# Nanobody variants against a Shewanella DUF7683 domain

The target was a DUF7683 domain-containing protein from Shewanella, possibly just one domain of it, and the binder was a 119-residue nanobody.

Target sequence: MSKWYVVWYEKNGEKMIGEQSIALTLPEIREVLGVEADNPLEGCWPVKEGAAKHLSERVDMTINLVKFDYFLESYS

Starting nanobody: QVQLQESGGGLVQAGGSLRLSCAASGSTSRIIRMGWYRQAPGKLRELVAAINSDGRTIYADSVKGRFTISRDNAKNTVYLQMNSLKAEDTAVYYCNAHRKYGGDVDEYWGQGTQVTVSS

Predicted starting complex, target first:
Amino acid sequence: MSKWYVVWYEKNGEKMIGEQSIALTLPEIREVLGVEADNPLEGCWPVKEGAAKHLSERVDMTINLVKFDYFLESYS
Amino acid sequence: QVQLQESGGGLVQAGGSLRLSCAASGSTSRIIRMGWYRQAPGKLRELVAAINSDGRTIYADSVKGRFTISRDNAKNTVYLQMNSLKAEDTAVYYCNAHRKYGGDVDEYWGQGTQVTVSS
């Protein structure tokens, strides 16, 4: 089973600062990202202002879009 | 812009092995994920394997235990070692990369390399 991760980098930079596994279902990830119900969600998905708000409603983490760039990713 | 060049495809007998390579060139800083997709005639393109900059991987269930993805960060190159090949692995294999710029991601694709597994 693949797992979902929030991964964040220095704002506009290359350095990965951290990653955190999250216990959201595929439908919940689709709701966070605002995508179609049949989206397979492959790849790296930017977490912008809207998605960040939806994500913070579902997981206990602080998201600071001024300092970091965030992505949702799925890995084994 | 990033250019992706696949190599290593070809004809192989069932049970055999192939190694695919994909070299990234151009603006290769901030590539955060590379991977392989495949598409057989009349089928949708599907993820085969991917690897991120930290070395985390994902595999399609159909290839798990037979295929191994690896990355040489110094060369911006990703490899797919394909063992125990089956007829159903026959497809065009495409290299894929995700490059971060700011809070966004650009996606890049290679032209594809044919893998044909004969029984």

All structures and outcomes here came from computational prediction, and none was measured in an experiment. Numbering is sequential along each chain, not by an antibody scheme.

The site combined target strands, bearing Y5, Y9, E19, D69, F71 and Y75, with loops around G13, M16, C44 and K48. The nanobody's CDR1 lay against target Y9, G13, E14, G43 and C44. CDR2 met target Y5, M16, E19, Y75 and S76, while CDR3 reached target Y9, C44, P46, K48, D69 and F71.

Every swap was made in the nanobody. Each variant was compared with the parent sequence, the best design up to that point.

## I58V + K100D + G102H

With I58V + K100D + G102H, predicted affinity decreased sharply. In the parent, I58 rested on target Y75, G102 only grazed the target, and K100 lay across target Y9 and F71 while forming a salt bridge with D69. The variant had no reliable pose. Aspartate at 100 would replace that attraction with repulsion, a plausible cause, though the swaps were not separated.

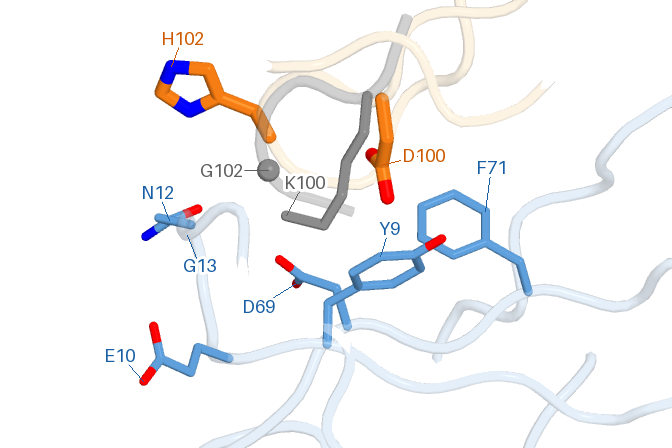
K100D and G102H near target Y9, D69 and F71, with the variant laid onto the parent's pose; in close-ups, old side chains are gray, new ones orange and target residues blue. Only one of the repeated predictions is pictured each time, with dashes for its possible hydrogen bonds; the text follows the consensus of the predictions, so the two can differ.

## R30G + R56H + H98D

R30G + R56H + H98D left predicted affinity about the same, and the parent was retained. The binder's H56 lost arginine's contacts with target Y5 and its salt bridge to E19, but hydrogen-bonded to E19 and still touched Y75. Binder G30 bonded to target E14 through its backbone, and D98 kept a hydrogen bond to the target's C44 backbone. These substitute contacts may have offset the losses.

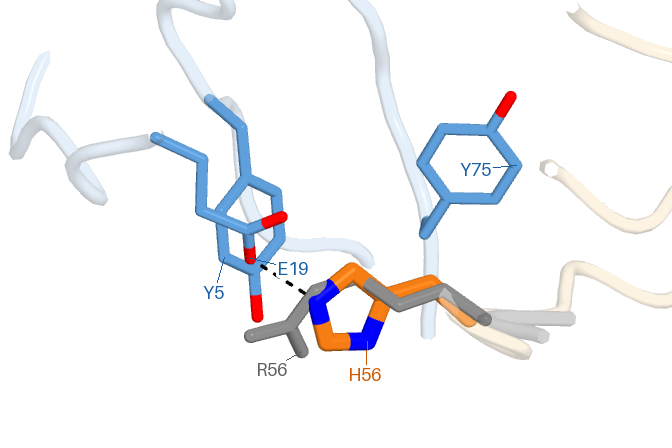
R56H beside target Y5, E19 and Y75.

## I32Y + R56E + G103R

The calculation strongly disfavored I32Y + R56E + G103R, and no dependable pose emerged. The binder's I32 had nestled against target Y9 and C44, R56 had paired with target E19, and the G103 backbone had bonded to target D69. Added bulk at 32 or 103 could have interfered, as could a glutamate facing E19.

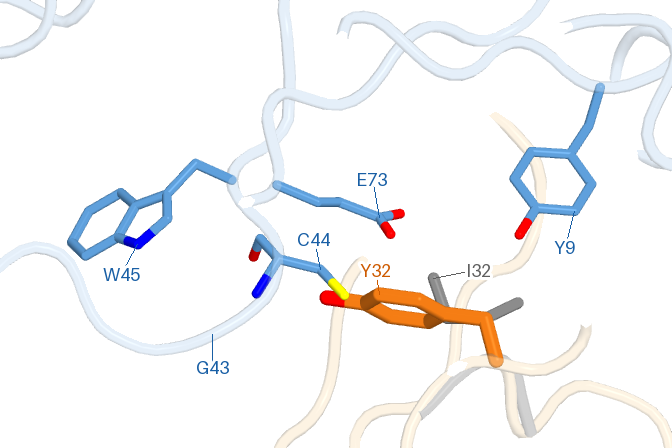
I32Y near target Y9, C44 and E73, with the variant laid onto the parent's pose.

## R56Y

R56Y was a poorer predicted binder, and its placement was uncertain. The parent's arginine had hydrogen-bonded to target Y5, leaned on Y75 and formed a salt bridge with E19. Tyrosine can pack against other rings, but it is neutral and rigid, so it probably could not serve this mix of partners.

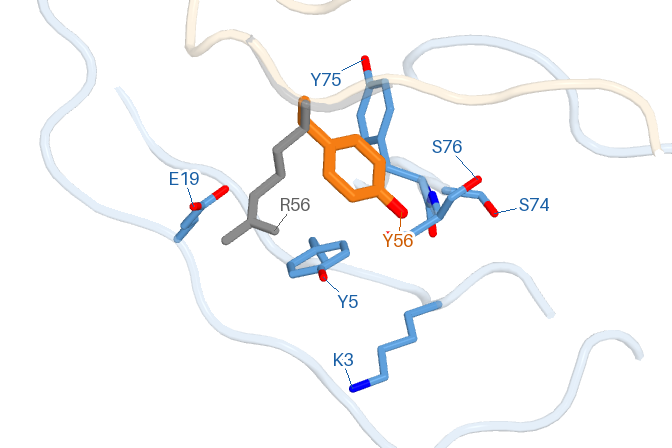
R56Y near target Y5, E19 and Y75, with the variant laid onto the parent's pose.

## I32W + R33Y + D54K

I32W + R33Y + D54K was far inferior by the score. Lysine at 54 removed an acid lying near target E19, which might have been expected to help. However, the binder's I32 and R33, both against target C44, became large rings at the same time. Crowding was possible, but without a trustworthy pose the cause stayed open.

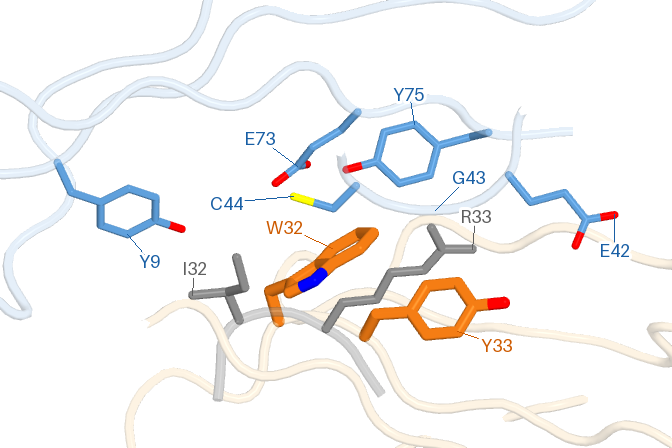
I32W and R33Y with target Y9, G43, C44 and Y75.

## R33Q + I58Y + K100W

R33Q + I58Y + K100W was predicted to bind much more weakly and could not be placed with confidence. It removed the positive charges of the binder's R33, beside target G43 and C44, and K100, paired with target D69. It also enlarged the side chain on target Y75. Losing both charges may have been costly on this acid-rich surface.

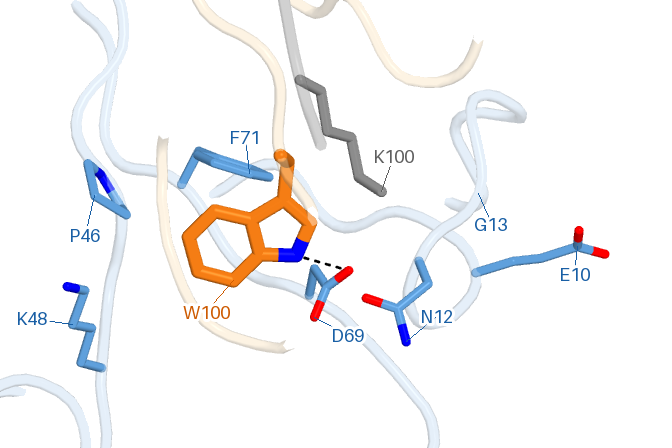
K100W with target G13, D69 and F71.

## D54Y

D54Y produced a large increase in predicted affinity and became the parent sequence. The binder's aspartate had touched target M16 while sitting near the like charge of E19. Tyrosine packed against target V7, M16 and E19 and hydrogen-bonded to E19. This single swap probably did two things at once, relieving repulsion and covering a hydrophobic patch.

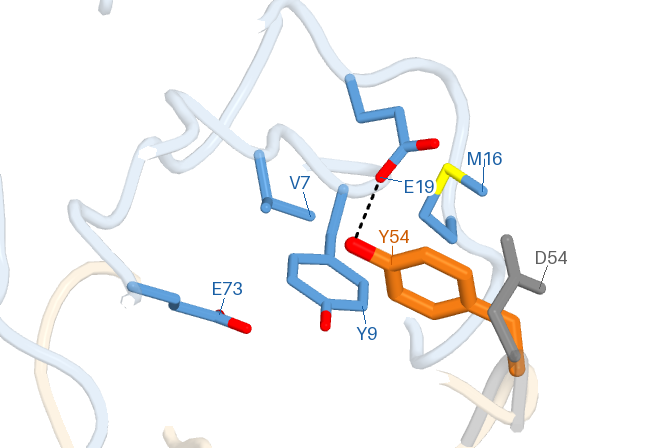
D54Y with target V7, M16 and E19.

## V105D

Predicted affinity fell steeply with V105D. The binder's valine had been in contact with the ring of target F71, and the variant yielded no credible pose. A carboxylate is costly to withdraw from water, and a phenyl ring offers little in return, so this spot likely needed a nonpolar side chain.

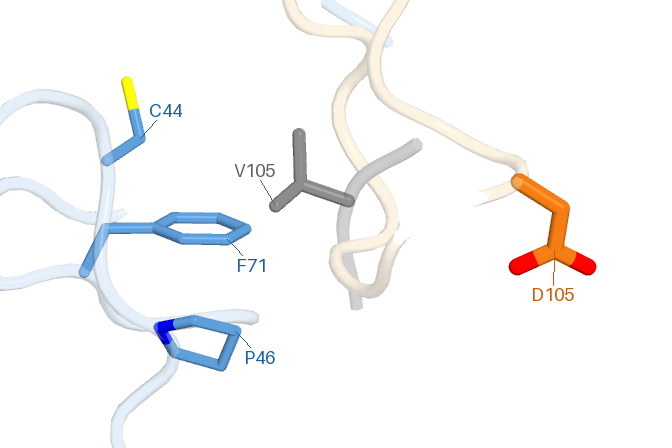
V105D near target C44, P46 and F71, with the variant laid onto the parent's pose.

## R56N

R56N was heavily disfavored by the calculation. Asparagine still touched target Y75 but lost Y5 and E19, and a new hydrogen bond from binder N52 to target E73 did not compensate. Asparagine was apparently too short to span these partners. The earlier histidine, though tested with other swaps, had kept a bond to E19, suggesting that this link mattered.

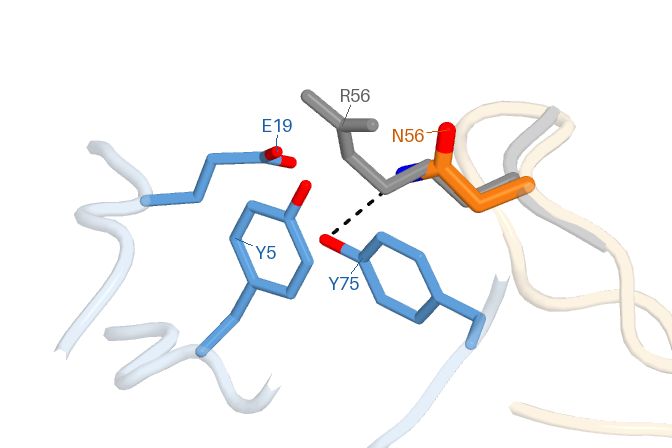
R56N with target Y5, E19 and Y75.

## S29H + R30D + I32V

S29H + R30D + I32V was inferior by the score. Binder H29 gained contact with target E14, but D30 gave up arginine's hold on G13 and E14 and put a negative charge near that glutamate. The smaller V32 kept target Y9 and lost C44, and binder K100 lost its salt bridge to target D69. Repulsion and looser packing may both have contributed.

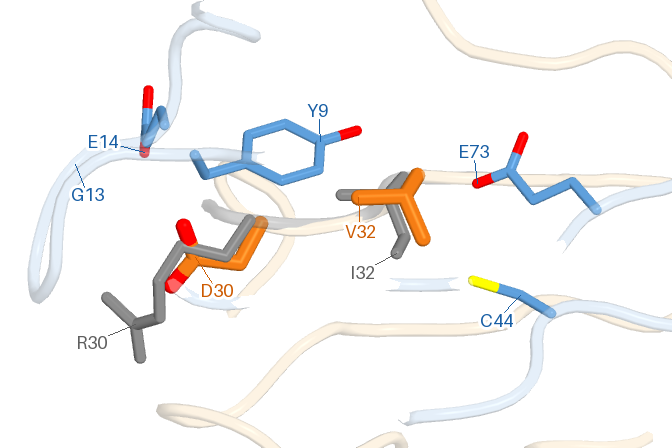
I32V and R30D with target Y9, G13, E14 and C44.

## Y101S

Y101S made no appreciable difference to predicted affinity, so the parent stood. Neither tyrosine nor serine made lasting contact with the target. Even next door to the binder's closely engaged K100, a large ring could be removed with little effect.

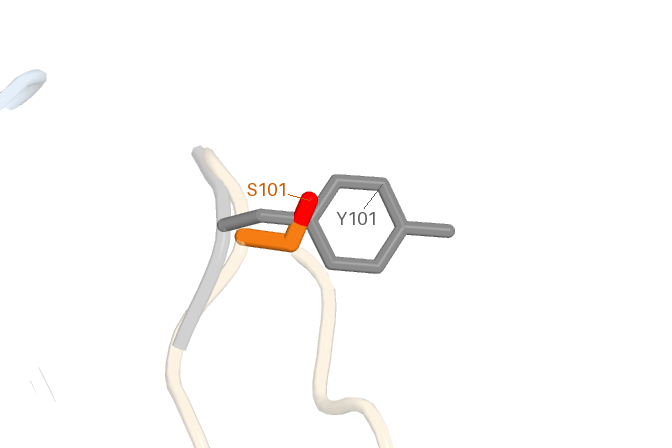
Y101S, with no target residue close enough to be drawn.

## T28I + I58K + Y101S

T28I + I58K + Y101S was predicted to bind more tightly, and all three swaps joined D54Y in the parent sequence. Isoleucine at 58 had simply rested on target S74 and Y75. Lysine stayed against Y75, hydrogen-bonded to S74 and formed a salt bridge with target E42, which binder R33 now also engaged. The binder's G103 lost its bond to target D69.

Positions 28 and 101 had no persistent target contacts, and Y101S alone had been neutral. I58K was thus the likeliest contributor, although it was not tested alone.

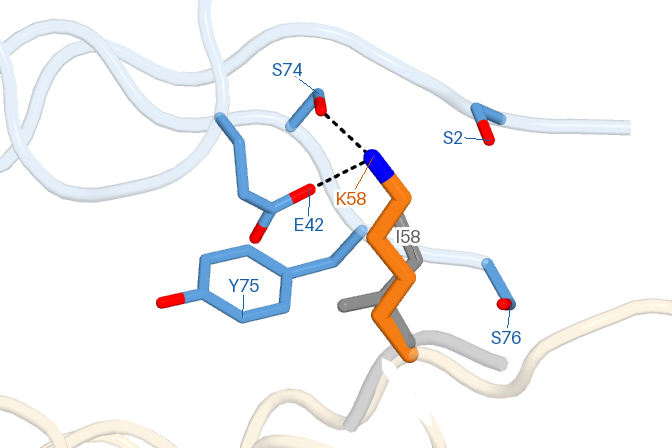
I58K with target E42, S74 and Y75.

## Y54F + H98S + G102Y

The calculation favored Y54F + H98S + G102Y, and all three were carried forward. Binder F54 kept the packing on target V7, Y9, M16, G18 and E19, but not the hydrogen bonds that tyrosine had been making to the target backbone. The hydroxyl therefore seemed dispensable.

Binder S98 largely withdrew from target C44, and Y102 only brushed target K11, N12 and D69. Binder R30 gained a bond to the target's N12 backbone, G103 regained its bond to D69, and V105 moved from target F71 to P46. These contacts did not clearly explain the gain.

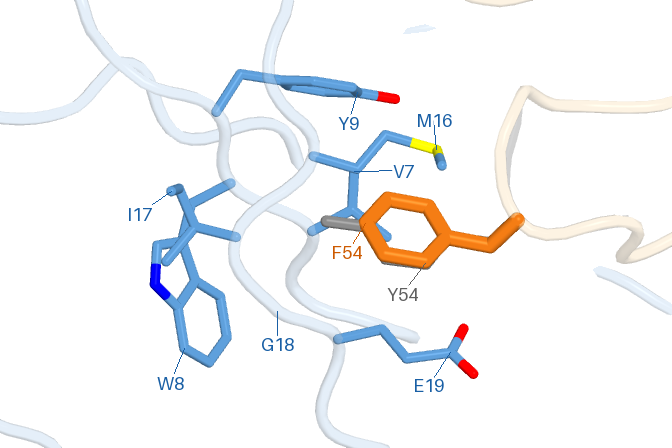
Y54F with target V7, Y9, M16, G18 and E19.

## F54D

F54D was a much poorer predicted binder. Of the ring's broad footprint, aspartate kept only target M16, and it again sat close to the negative charge of E19. Binder R33 also lost its salt bridge to target E42. Restoring the original residue mirrored the D54Y result, supporting the value of a ring here.

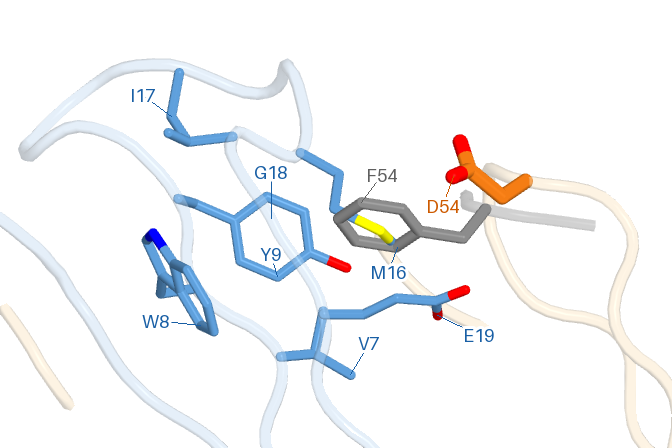
F54D with target V7, Y9, M16 and E19.

## N52L + S53I + F54Y

A large drop in predicted affinity followed N52L + S53I + F54Y. Binder L52 kept target Y75 but could not hydrogen-bond to E73, and I53 lost serine's contacts with target Y9 and M16. Binder Y54 was left with only target M16. Since tyrosine had served well before, its bulkier new neighbors probably displaced it from the patch.

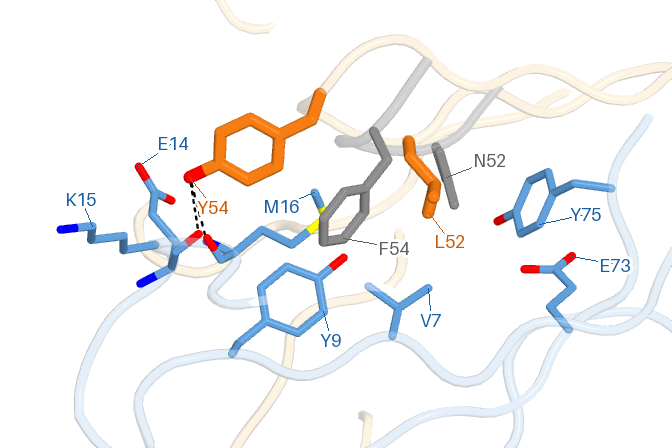
F54Y and N52L with target V7, Y9, M16, E73 and Y75.

## I32F + R56W + G103R

I32F + R56W + G103R scored far below the parent, and the pose shifted. Binder F32 kept target C44 but lost Y9 and F71, while W56 traded target Y5, E19 and Y75 for S76. Binder R103 formed a salt bridge with target E49, but approached the positive K11 and lost glycine's backbone bond to D69. The new charge pair apparently could not repay these losses.

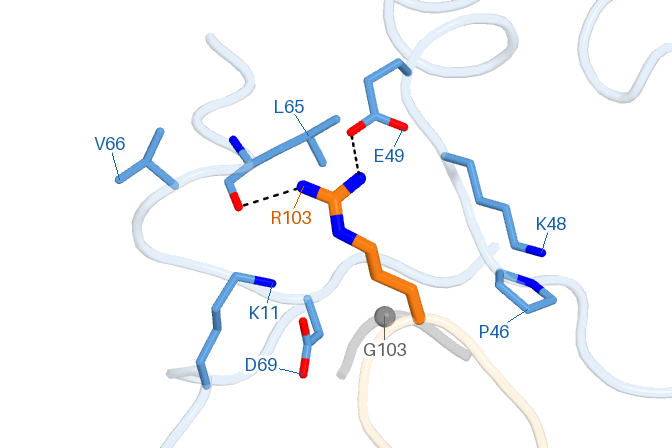
G103R with target K11, E49 and D69.

## R56N + K58R + G103R

R56N + K58R + G103R greatly decreased predicted affinity, also with an altered pose. Binder N56 scarcely reached the target. Binder R58 took over target Y5 and E19 and paired with E73, abandoning E42 and S74, while R103 again lay between target K11 and E49. Because R56N had been damaging alone, this said little about arginine at 58.

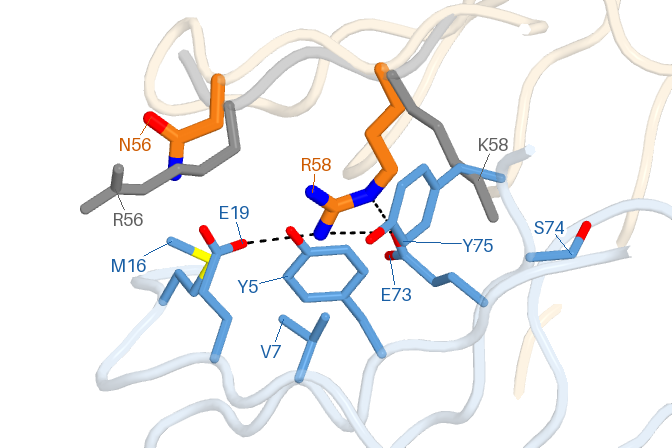
K58R and R56N with target Y5, E19, E73 and Y75, with the parent laid onto the new pose.

## I32L + K100T + G103Y

Much weaker binding was predicted for I32L + K100T + G103Y. Binder L32 kept target C44 but exchanged Y9 and F71 for V7, M16 and E73. Binder T100 still touched target Y9 and F71, yet lost lysine's salt bridge to D69 and its bonds to the backbone of E10, K11 and G13. Binder Y103 also let go of target D69. Losing this polar network was a likely cause.

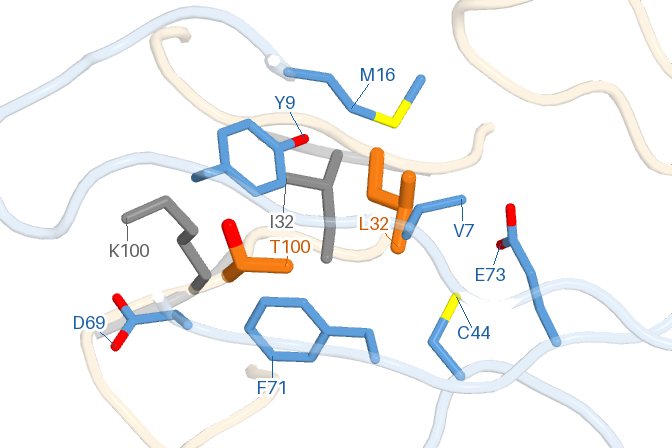
I32L and K100T with target Y9, C44, D69 and F71.

## F54N + R56N + K58I

F54N + R56N + K58I was strongly disfavored by the calculation. Binder N54 retained only target M16, N56 merely grazed target E19, and I58 kept target Y75 without the links to E42 and S74. CDR2 had lost its ring and both salt bridges, consistent with earlier results at these positions.

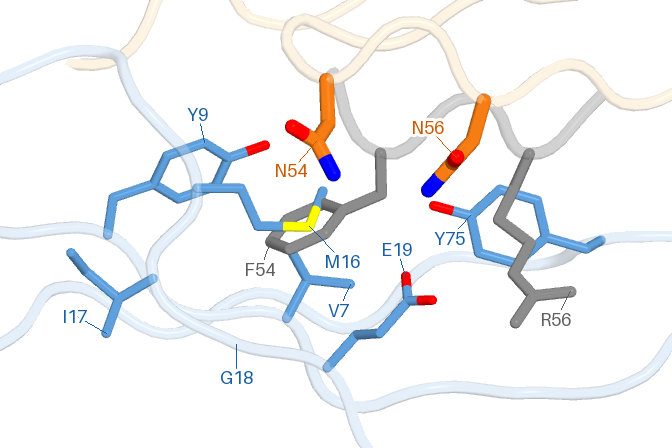
F54N and R56N with target V7, M16, E19 and Y75.

## The best design and what the predictions favored

The best design came from the Y54F + H98S + G102Y variant and differed from the start by T28I + D54F + I58K + H98S + Y101S + G102Y. It was a far better predicted binder than the starting nanobody, with a confidently modeled interface.

Final nanobody: QVQLQESGGGLVQAGGSLRLSCAASGSISRIIRMGWYRQAPGKLRELVAAINSFGRTKYADSVKGRFTISRDNAKNTVYLQMNSLKAEDTAVYYCNASRKSYGDVDEYWGQGTQVTVSS

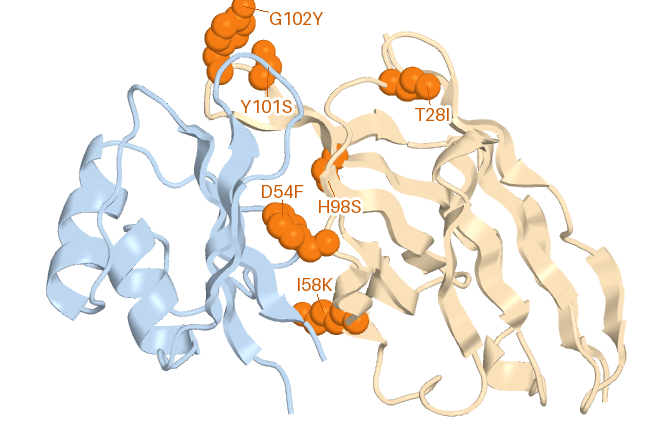
The whole final complex, with the target pale blue, the binder pale orange and side chains that differ from the start shown as orange spheres.

The predictions most clearly favored an aromatic ring at binder position 54, covering target V7, Y9, M16 and E19. Phenylalanine and tyrosine both served, with the compact N52 and S53 alongside. Single swaps also supported a nonpolar V105 near target P46 and F71, and R56 bridging target Y5, E19 and Y75. Only histidine was tolerated in that arginine's place, and only alongside other swaps.

Evidence from combined swaps pointed to long, positive side chains that pack on aromatic rings while reaching acids: binder K58 and R33 toward target E42, and K100 toward D69. It also favored keeping the binder's I32 against target Y9, C44 and F71, and G103 beside D69. Binder positions 28, 98, 101 and 102 appeared more permissive.

The changes to avoid, by these calculations, were acids facing target E14, E19, D69 or F71, extra bulk at binder positions 32, 52, 53 and 103, and side chains at 56 or 100 too short to reach their acidic partners.